Q: The target is a PA14 domain-containing protein from Fusarium: MSSAQGFITSIQPGRFTATFNIDDSVYVFSGDVNPPTQPFQSNSATLEYNSVESLGGFQQFNGIIGSGNEVSFTFSDGTAIKGPLDIPVNPASQVSGTGSWSLN

The starting nanobody, numbered sequentially, is: EVQLVESGGGVVQPGRSLRLSCAASGFEFSRHIMHWVRQAPGKGLEWIGNIFGGGGTNYNPSLKSLVTISRDDSTNTLYLQMNSLRAEDTAIYYCARSGYYSPGFYDVRAFKYWGKGTLVTVSS

This is the structural model for those sequences.
């Protein structure tokens, strides 16, 4: 299990990106949450992953946004993204979603 | 080396549509986020939108109803469809790839890889 540091931003309601720098490549996950949530952001997110090969294609995830002033997403392949929220999200929301990895 | 080459610009009448292309090489196009940006005469750079490797798109809210971004990964080609063109859409249109680790909404000033642009002139 490896980890990387990065950021989470939400440009549109119900959509977010998470960006991580690994070995001179920038990996970006674009995800849609259901139900849609207010915008959320973490300037200090952690990605936990088995290998860079797992950071590709489409993924499904479950998550919690706002609990303990954190955001946490767990992917079906065991990959996880989590970090403290820069601004509180209340009430906390339990979400699910899909998304895909891209390179920047 | 990363290369991006735009094409499809020219003179077009108001109200018409135009599709621009961007031929990409030197990187694994199908996995990369690609952007369109434009610059009107005497104006700053204006981000139009992007498309992710999985096909998801985001658009500048002020242009959302006027443009569609698509990609063909089999030919490594990025497209911009513009409809109902107006004189204010006259600009040089660029395709770009960020290449940078940058939080927040995309800051076009930080993009690393650019094409040379293709001029679109909307004129009677």
């Amino acid at each position: 299990m490896s980890s990387a540091q990065g950021f989470i931003t939400s440009i549109q309601p119900g959509r977010f990106t998470a960006t991580f720098n690994i070995d001179d490549s920038v990996y970006v996950f674009s995800g849609d949450v259901n139900p849609p949530t207010q915008p959320f952001q973490s300037n200090s997110a952690t990605l936990e992953y088995n290998s860079v090969e797992s950071l590709g294609g489409f993924q499904q995830f479950n998550g919690i946004i706002g609990s303990g002033n954190e955001v946490s997403f767990t992917f079906s392949d065991g990959t996880a993204i989590k970090g403290p929220l820069d601004i509180p999200v209340n009430p906390a929301s339990q979400v699910s979603g899909t998304g895909s990895w891209s390179l920047n | 080396e990363v290369q991006l080459v735009e094409s499809g610009g020219g003179v077009v009448q108001p109200g018409r549509s135009l599709r621009l292309s961007c031929a990409a090489s030197g990187f694994e196009f199908s996995r990369h986020i690609m952007h369109w940006v434009r610059q009107a005469p005497g104006k700053g750079l204006e981000w139009i939108g992007n498309i992710f490797g999985g096909g998801g798109t985001n658009y500048n809210p002020s242009l959302k109803s006027l443009v569609t971004i698509s990609r063909d990964d089999s030919t490594n080609t990025l497209y911009l469809q513009m409809n109902s063109l107006r004189a204010e859409d006259t600009a040089i249109y660029y395709c770009a790839r960020s290449g940078y680790y940058s939080p927040g909404f995309y800051d076009v000033r930080a993009f690393k890889y650019w094409g040379k642009g293709t001029l679109v002139t909307v004129s009677s």

A: All structures and binding effects here are computed, and only experiments could confirm them.

Q: Binder Y101, in CDR3, lies against target G6, F7, T19, F20, N21 and V26. Does Y101W retain, exceed or fall short of the starting design's binding?

A: It is predicted to fall far short. Tryptophan covers most of that patch but loses target V26, suggesting that the larger ring fits poorly.

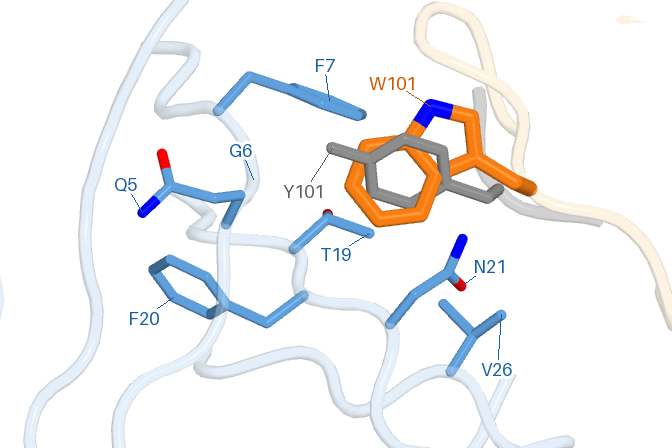
Y101W, with the old side chain gray, the new one orange, and target residues including F7, T19 and V26 blue. Each close-up shows one of several predicted models, with close polar atoms joined by dashes; the text follows the consensus of the predictions, so the two can differ.

Q: Binder I33, in CDR1, touches target V28 and S102 and pairs backbones with L103. Binder F52, in CDR2, rests on target T17, V28 and S30. Does I33Y with F52L cost any binding?

A: Yes, the predicted loss is large, and no reliable bound arrangement emerges. Tyrosine may crowd the backbone pairing, or leucine may cover the target strands less well.

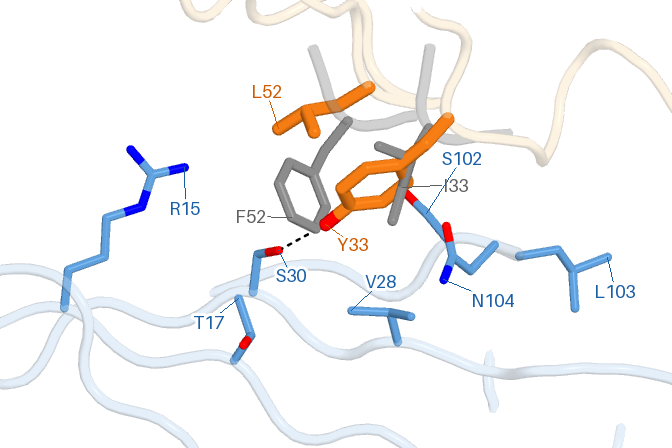
I33Y and F52L, with target T17, V28, S30, S102 and L103.

Q: Would ordering F52Y with Y101F, changing the rings on those same patches, give me a better binder?

A: Yes, predicted binding improves, and this becomes the working design. Y52 keeps target T17 and S30 but leaves V28, while F101 keeps the whole patch. That partly nonpolar surface may prefer a ring without a hydroxyl, though either mutation could account for the gain.

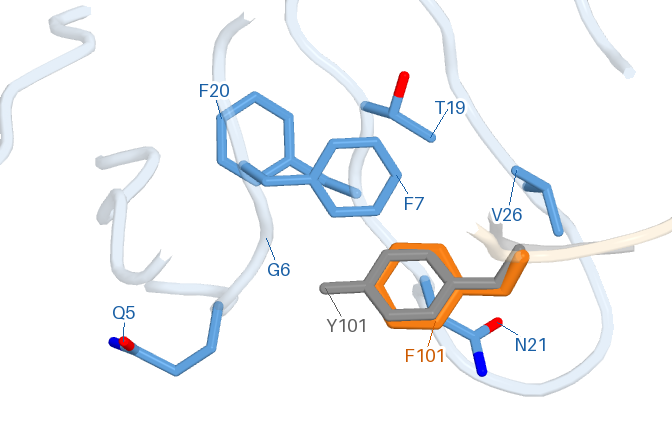
Y101F, with target G6, F7, T19, F20, N21 and V26.

Q: Binder G99, in CDR3, shares a backbone hydrogen bond with target N104. Can I order G99R without worrying about losing binding?

A: No, modelled binding drops sharply, and the mutant cannot be placed with confidence. There may be no room for arginine so close to the target.

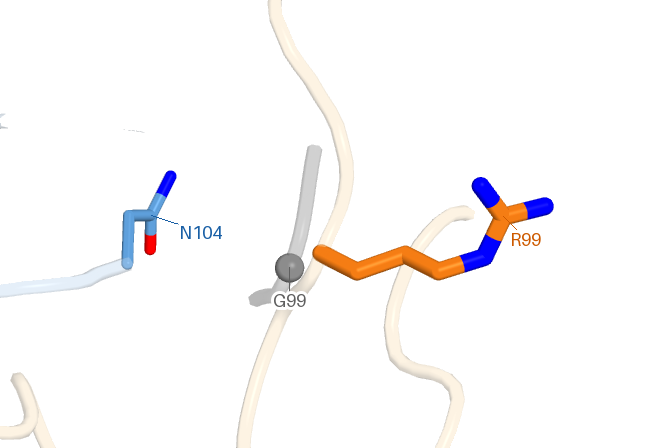
G99R, with target N104.

Q: In CDR2, binder G54 grazes target S100 and S102, and binder N58 hydrogen-bonds to target R15. How does G54R with N58Y compare with the working design?

A: It falls far short in the predictions, leaving no dependable complex to inspect. Arginine might disturb a glycine-rich turn, or tyrosine might break the bond to target R15.

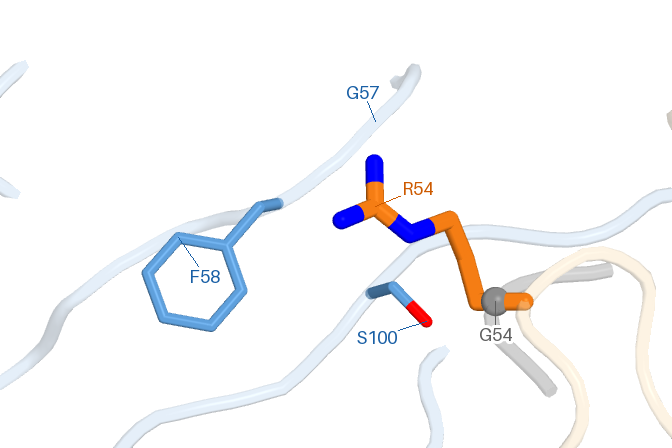
G54R, with target G57, F58 and S100.

Q: Does G99N, at the glycine bonded to target N104, cost us anything?

A: Yes, much of the predicted binding. N99 only brushes target N104, without the backbone bond. Binder I33 gains contact with that residue, but binder F101 loses target G6. Since both arginine and asparagine fare badly, the loop probably needs glycine's small size or flexibility.

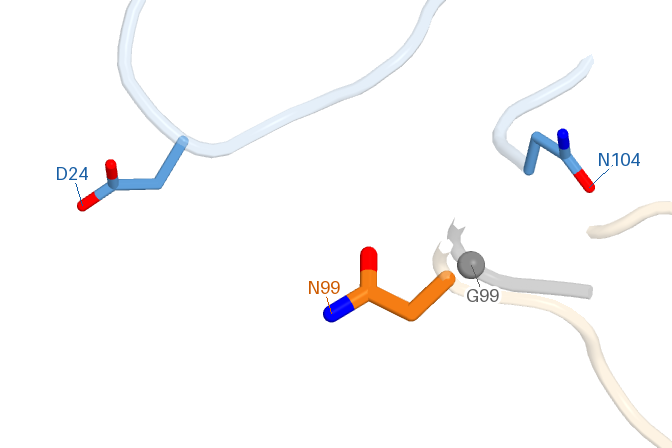
G99N, with target D24 and N104.

Q: Binder Y100, in CDR3, hydrogen-bonds through its backbone to target N104. Would Y100A give me a better binder?

A: Yes, a far better one by prediction, so Y100A joins the working design. Alanine keeps the bond, and binder H32 now also meets target N104. The ring seems unnecessary, and removing it may let the loop settle more easily.

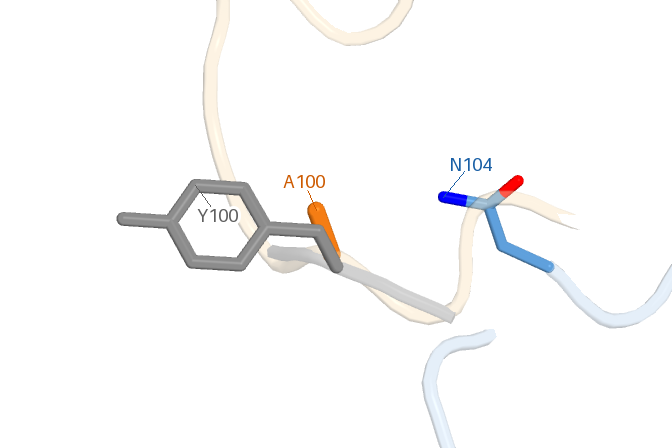
Y100A, with target N104.

Q: The backbone of binder G53, in CDR2, bonds to target S102, and binder N58 bonds to target R15. Can I order G53A with N58D without losing binding?

A: Yes, binding is expected to improve, and both are carried forward. A53 keeps its bond and also nestles against target S102, while D58 forms a salt bridge with target R15. Added packing, charge pairing or both may outweigh two losses: binder R31's hydrogen bond to the target L55 backbone, and binder H32's contact with target N104.

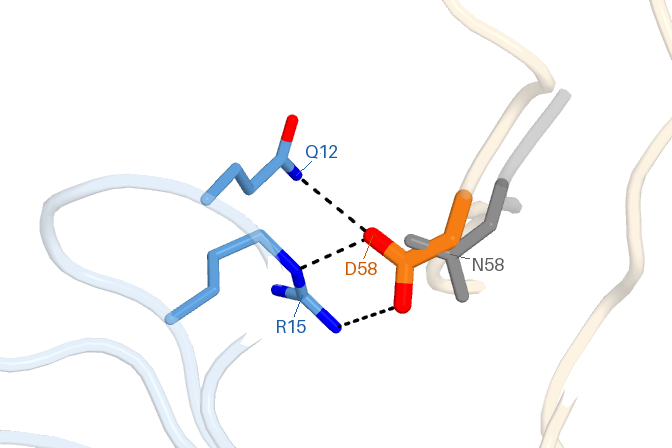
N58D, with target Q12 and R15.

Q: In CDR3, binder R97 skims target N104 and binder S98 hydrogen-bonds to it. Does R97D with S98A match the working design?

A: No, its computed binding falls far short. Both new residues only skim target N104, and binder G99 loses its backbone bond there. New contacts, from binder I33 to target N104 and binder G54 to target S100, do not compensate. Losing the serine hydroxyl may loosen this network, while the charge reversal could reshape the loop.

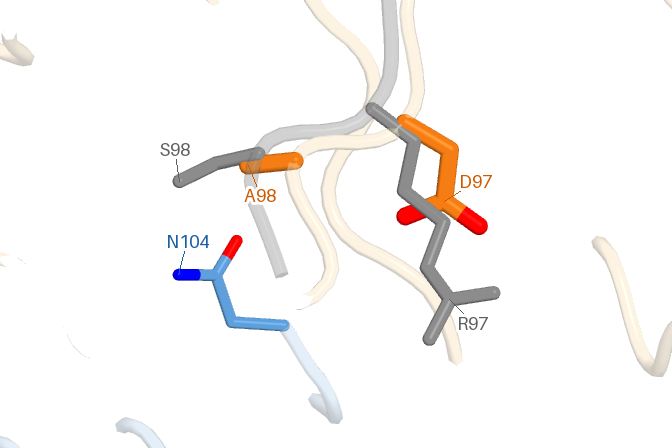
R97D and S98A, with target N104.

Q: Binder H32, in CDR1, leans on target L103, and binder F101 covers the patch around target F7. Does H32I with F101N cost binding?

A: Yes, predicted binding falls. I32 still meets target L103, now joined by binder I33, but N101 trades the ring's broad packing for a backbone hydrogen bond to target N21. Binder Y106 also leaves target I11. The missing ring is a plausible cause, though this pair does not isolate it.

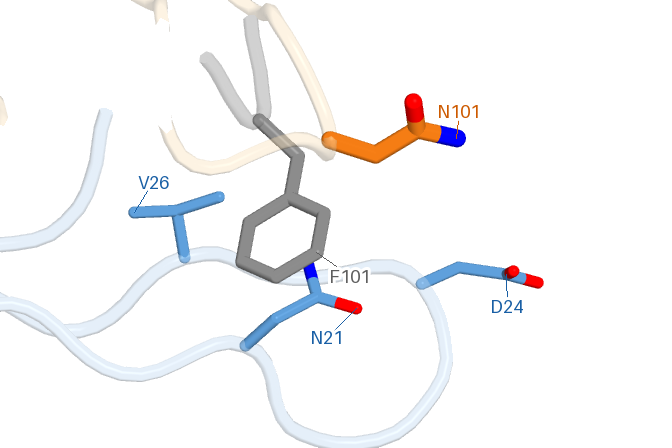
F101N, with the old binder overlaid on the new pose beside target N21, D24 and V26.

Q: Binder G99 bonds to target N104, and binder S102, in CDR3, lightly touches target F7. Would ordering G99N with S102W improve on what I have?

A: No, it is predicted to bind far worse. N99 only grazes target V26 and N104, binder S98 loses its bond to the latter, and tryptophan adds no real packing. A new hydrogen bond from binder K64 to target Q12 offers no rescue. Given its earlier result alone, G99N could explain the drop.

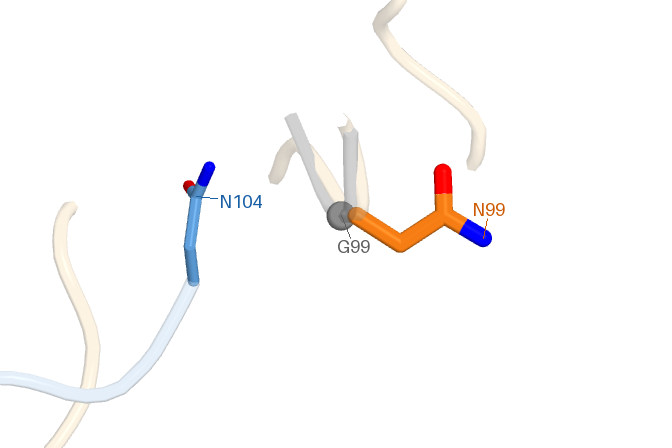
G99N, with target N104.

Q: Binder R31, in CDR1, packs and pairs backbones with target L103, and binder D58 pairs charges with target R15. Can I safely order R31V with D58W?

A: No, expected binding drops steeply. V31 preserves both interactions, while W58 spreads over target I11, Q12, R15 and T17. That wider contact probably cannot replace the salt bridge, although R31V may contribute.

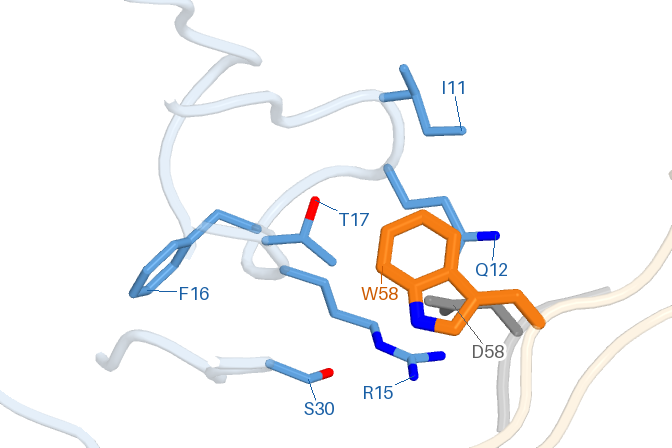
D58W, with target I11, Q12, R15 and T17.

Q: In CDR2, binder Y52 rests on target T17 and S30, and binder T57 just reaches target R15. Does Y52N with T57Q retain, exceed or fall short of current binding?

A: It roughly retains predicted binding, and the working design stays unchanged. N52 hydrogen-bonds to target S30, and the Q57 backbone to target R15. These polar contacts may offset the lost ring packing.

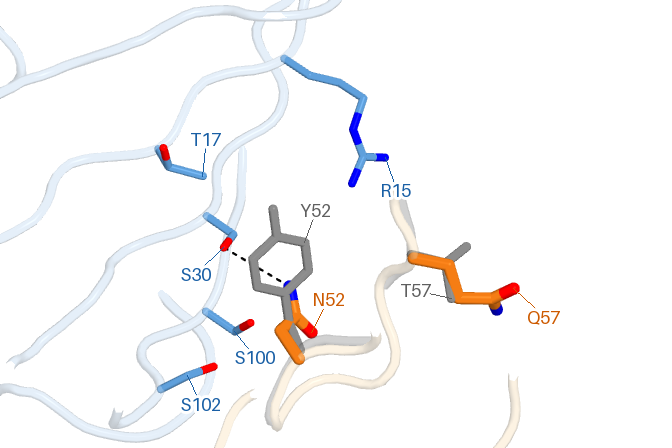
Y52N and T57Q, with target R15, T17 and S30.

Q: Binder Y106, in CDR3, sits against target I11. Is there a cost to Y106I?

A: No, modelled binding holds about level, though the mutation is not kept. Isoleucine makes no consistent target contact, so the tyrosine's contact probably contributes little.

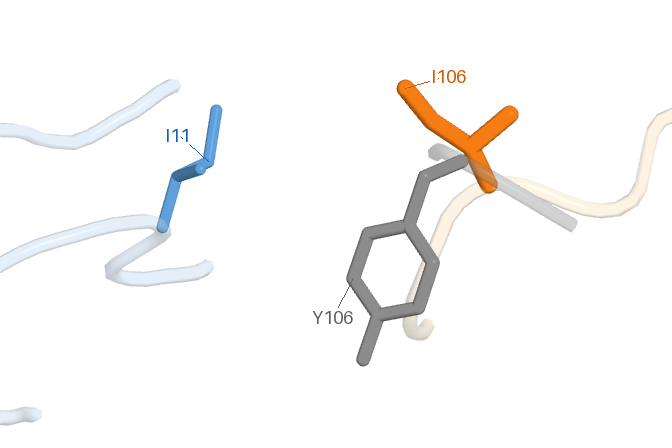
Y106I, with target I11.

Q: Binder Y52 covers target T17 and S30, and binder S102 brushes target F7. Would Y52S with S102G make a better binder?

A: No, a worse one by prediction. S52 scarcely reaches target S30, S100 and S102, and G102 still brushes target F7. Binder H32, W47 and G54 gain contacts with target N104, I11 and S100, respectively. Serine may suffer from supplying neither tyrosine's packing nor asparagine's hydrogen bond, or glycine may loosen CDR3.

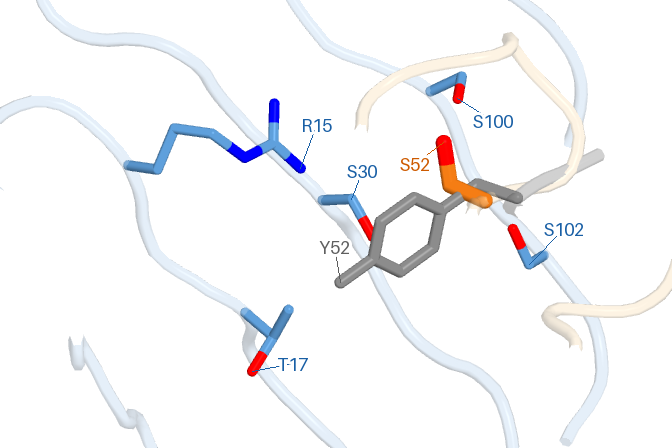
Y52S, with target T17, S30, S100 and S102.

Q: Binder T57 grazes target R15, and binder F101 spans the patch around target F7. Can I order T57L with F101V without risking binding?

A: No, binding is predicted to drop. L57 remains marginal, and V101 holds only target N21 and V26. Valine seems too short for the patch, though T57L may share responsibility.

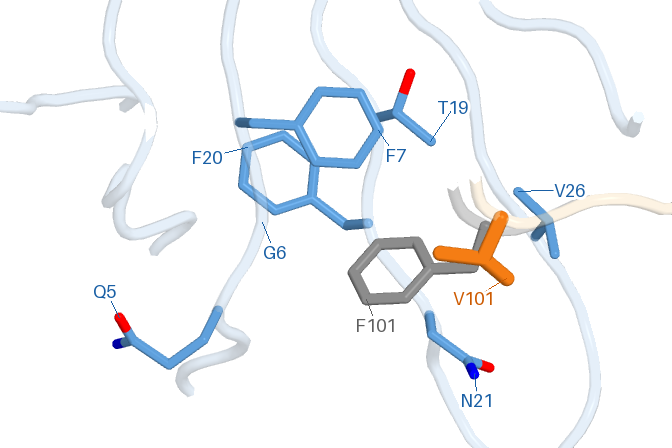
F101V, with target G6, F7, T19, F20, N21 and V26.

Q: Which design comes out best overall?

A: The one carrying F52Y, G53A, N58D, Y100A and Y101F. It has a confidently modelled interface and is predicted to bind far better than the start: EVQLVESGGGVVQPGRSLRLSCAASGFEFSRHIMHWVRQAPGKGLEWIGNIYAGGGTDYNPSLKSLVTISRDDSTNTLYLQMNSLRAEDTAIYYCARSGAFSPGFYDVRAFKYWGKGTLVTVSS

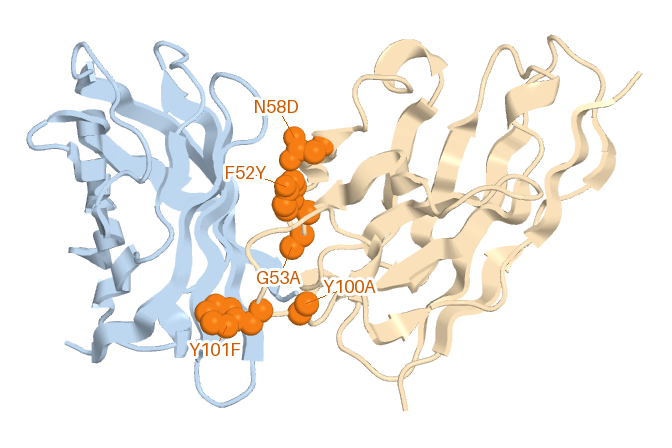
The final complex, with the target pale blue, the binder pale orange and the changed side chains as orange spheres.

Q: What does this target want from a binder?

A: The predictions favor close backbone bonding to target S102, L103 and N104, through binder positions 31, 33, 53, 99 and 100. Small residues suit the CDR3 approach: glycine at 99, alanine at 100 and probably a hydrogen-bonding serine at 98.

They also favor phenylalanine at binder 101 across the strands around target F7, aspartate at 58 opposite target R15, alanine at 53, and either a ring or a hydrogen-bonding side chain at 52 against target S30. These preferences rest mostly on paired mutations. Binder position 106 appears more forgiving.

The predictions argue against replacing binder G99, enlarging or removing the ring at 101, and trading the salt bridge for bulk.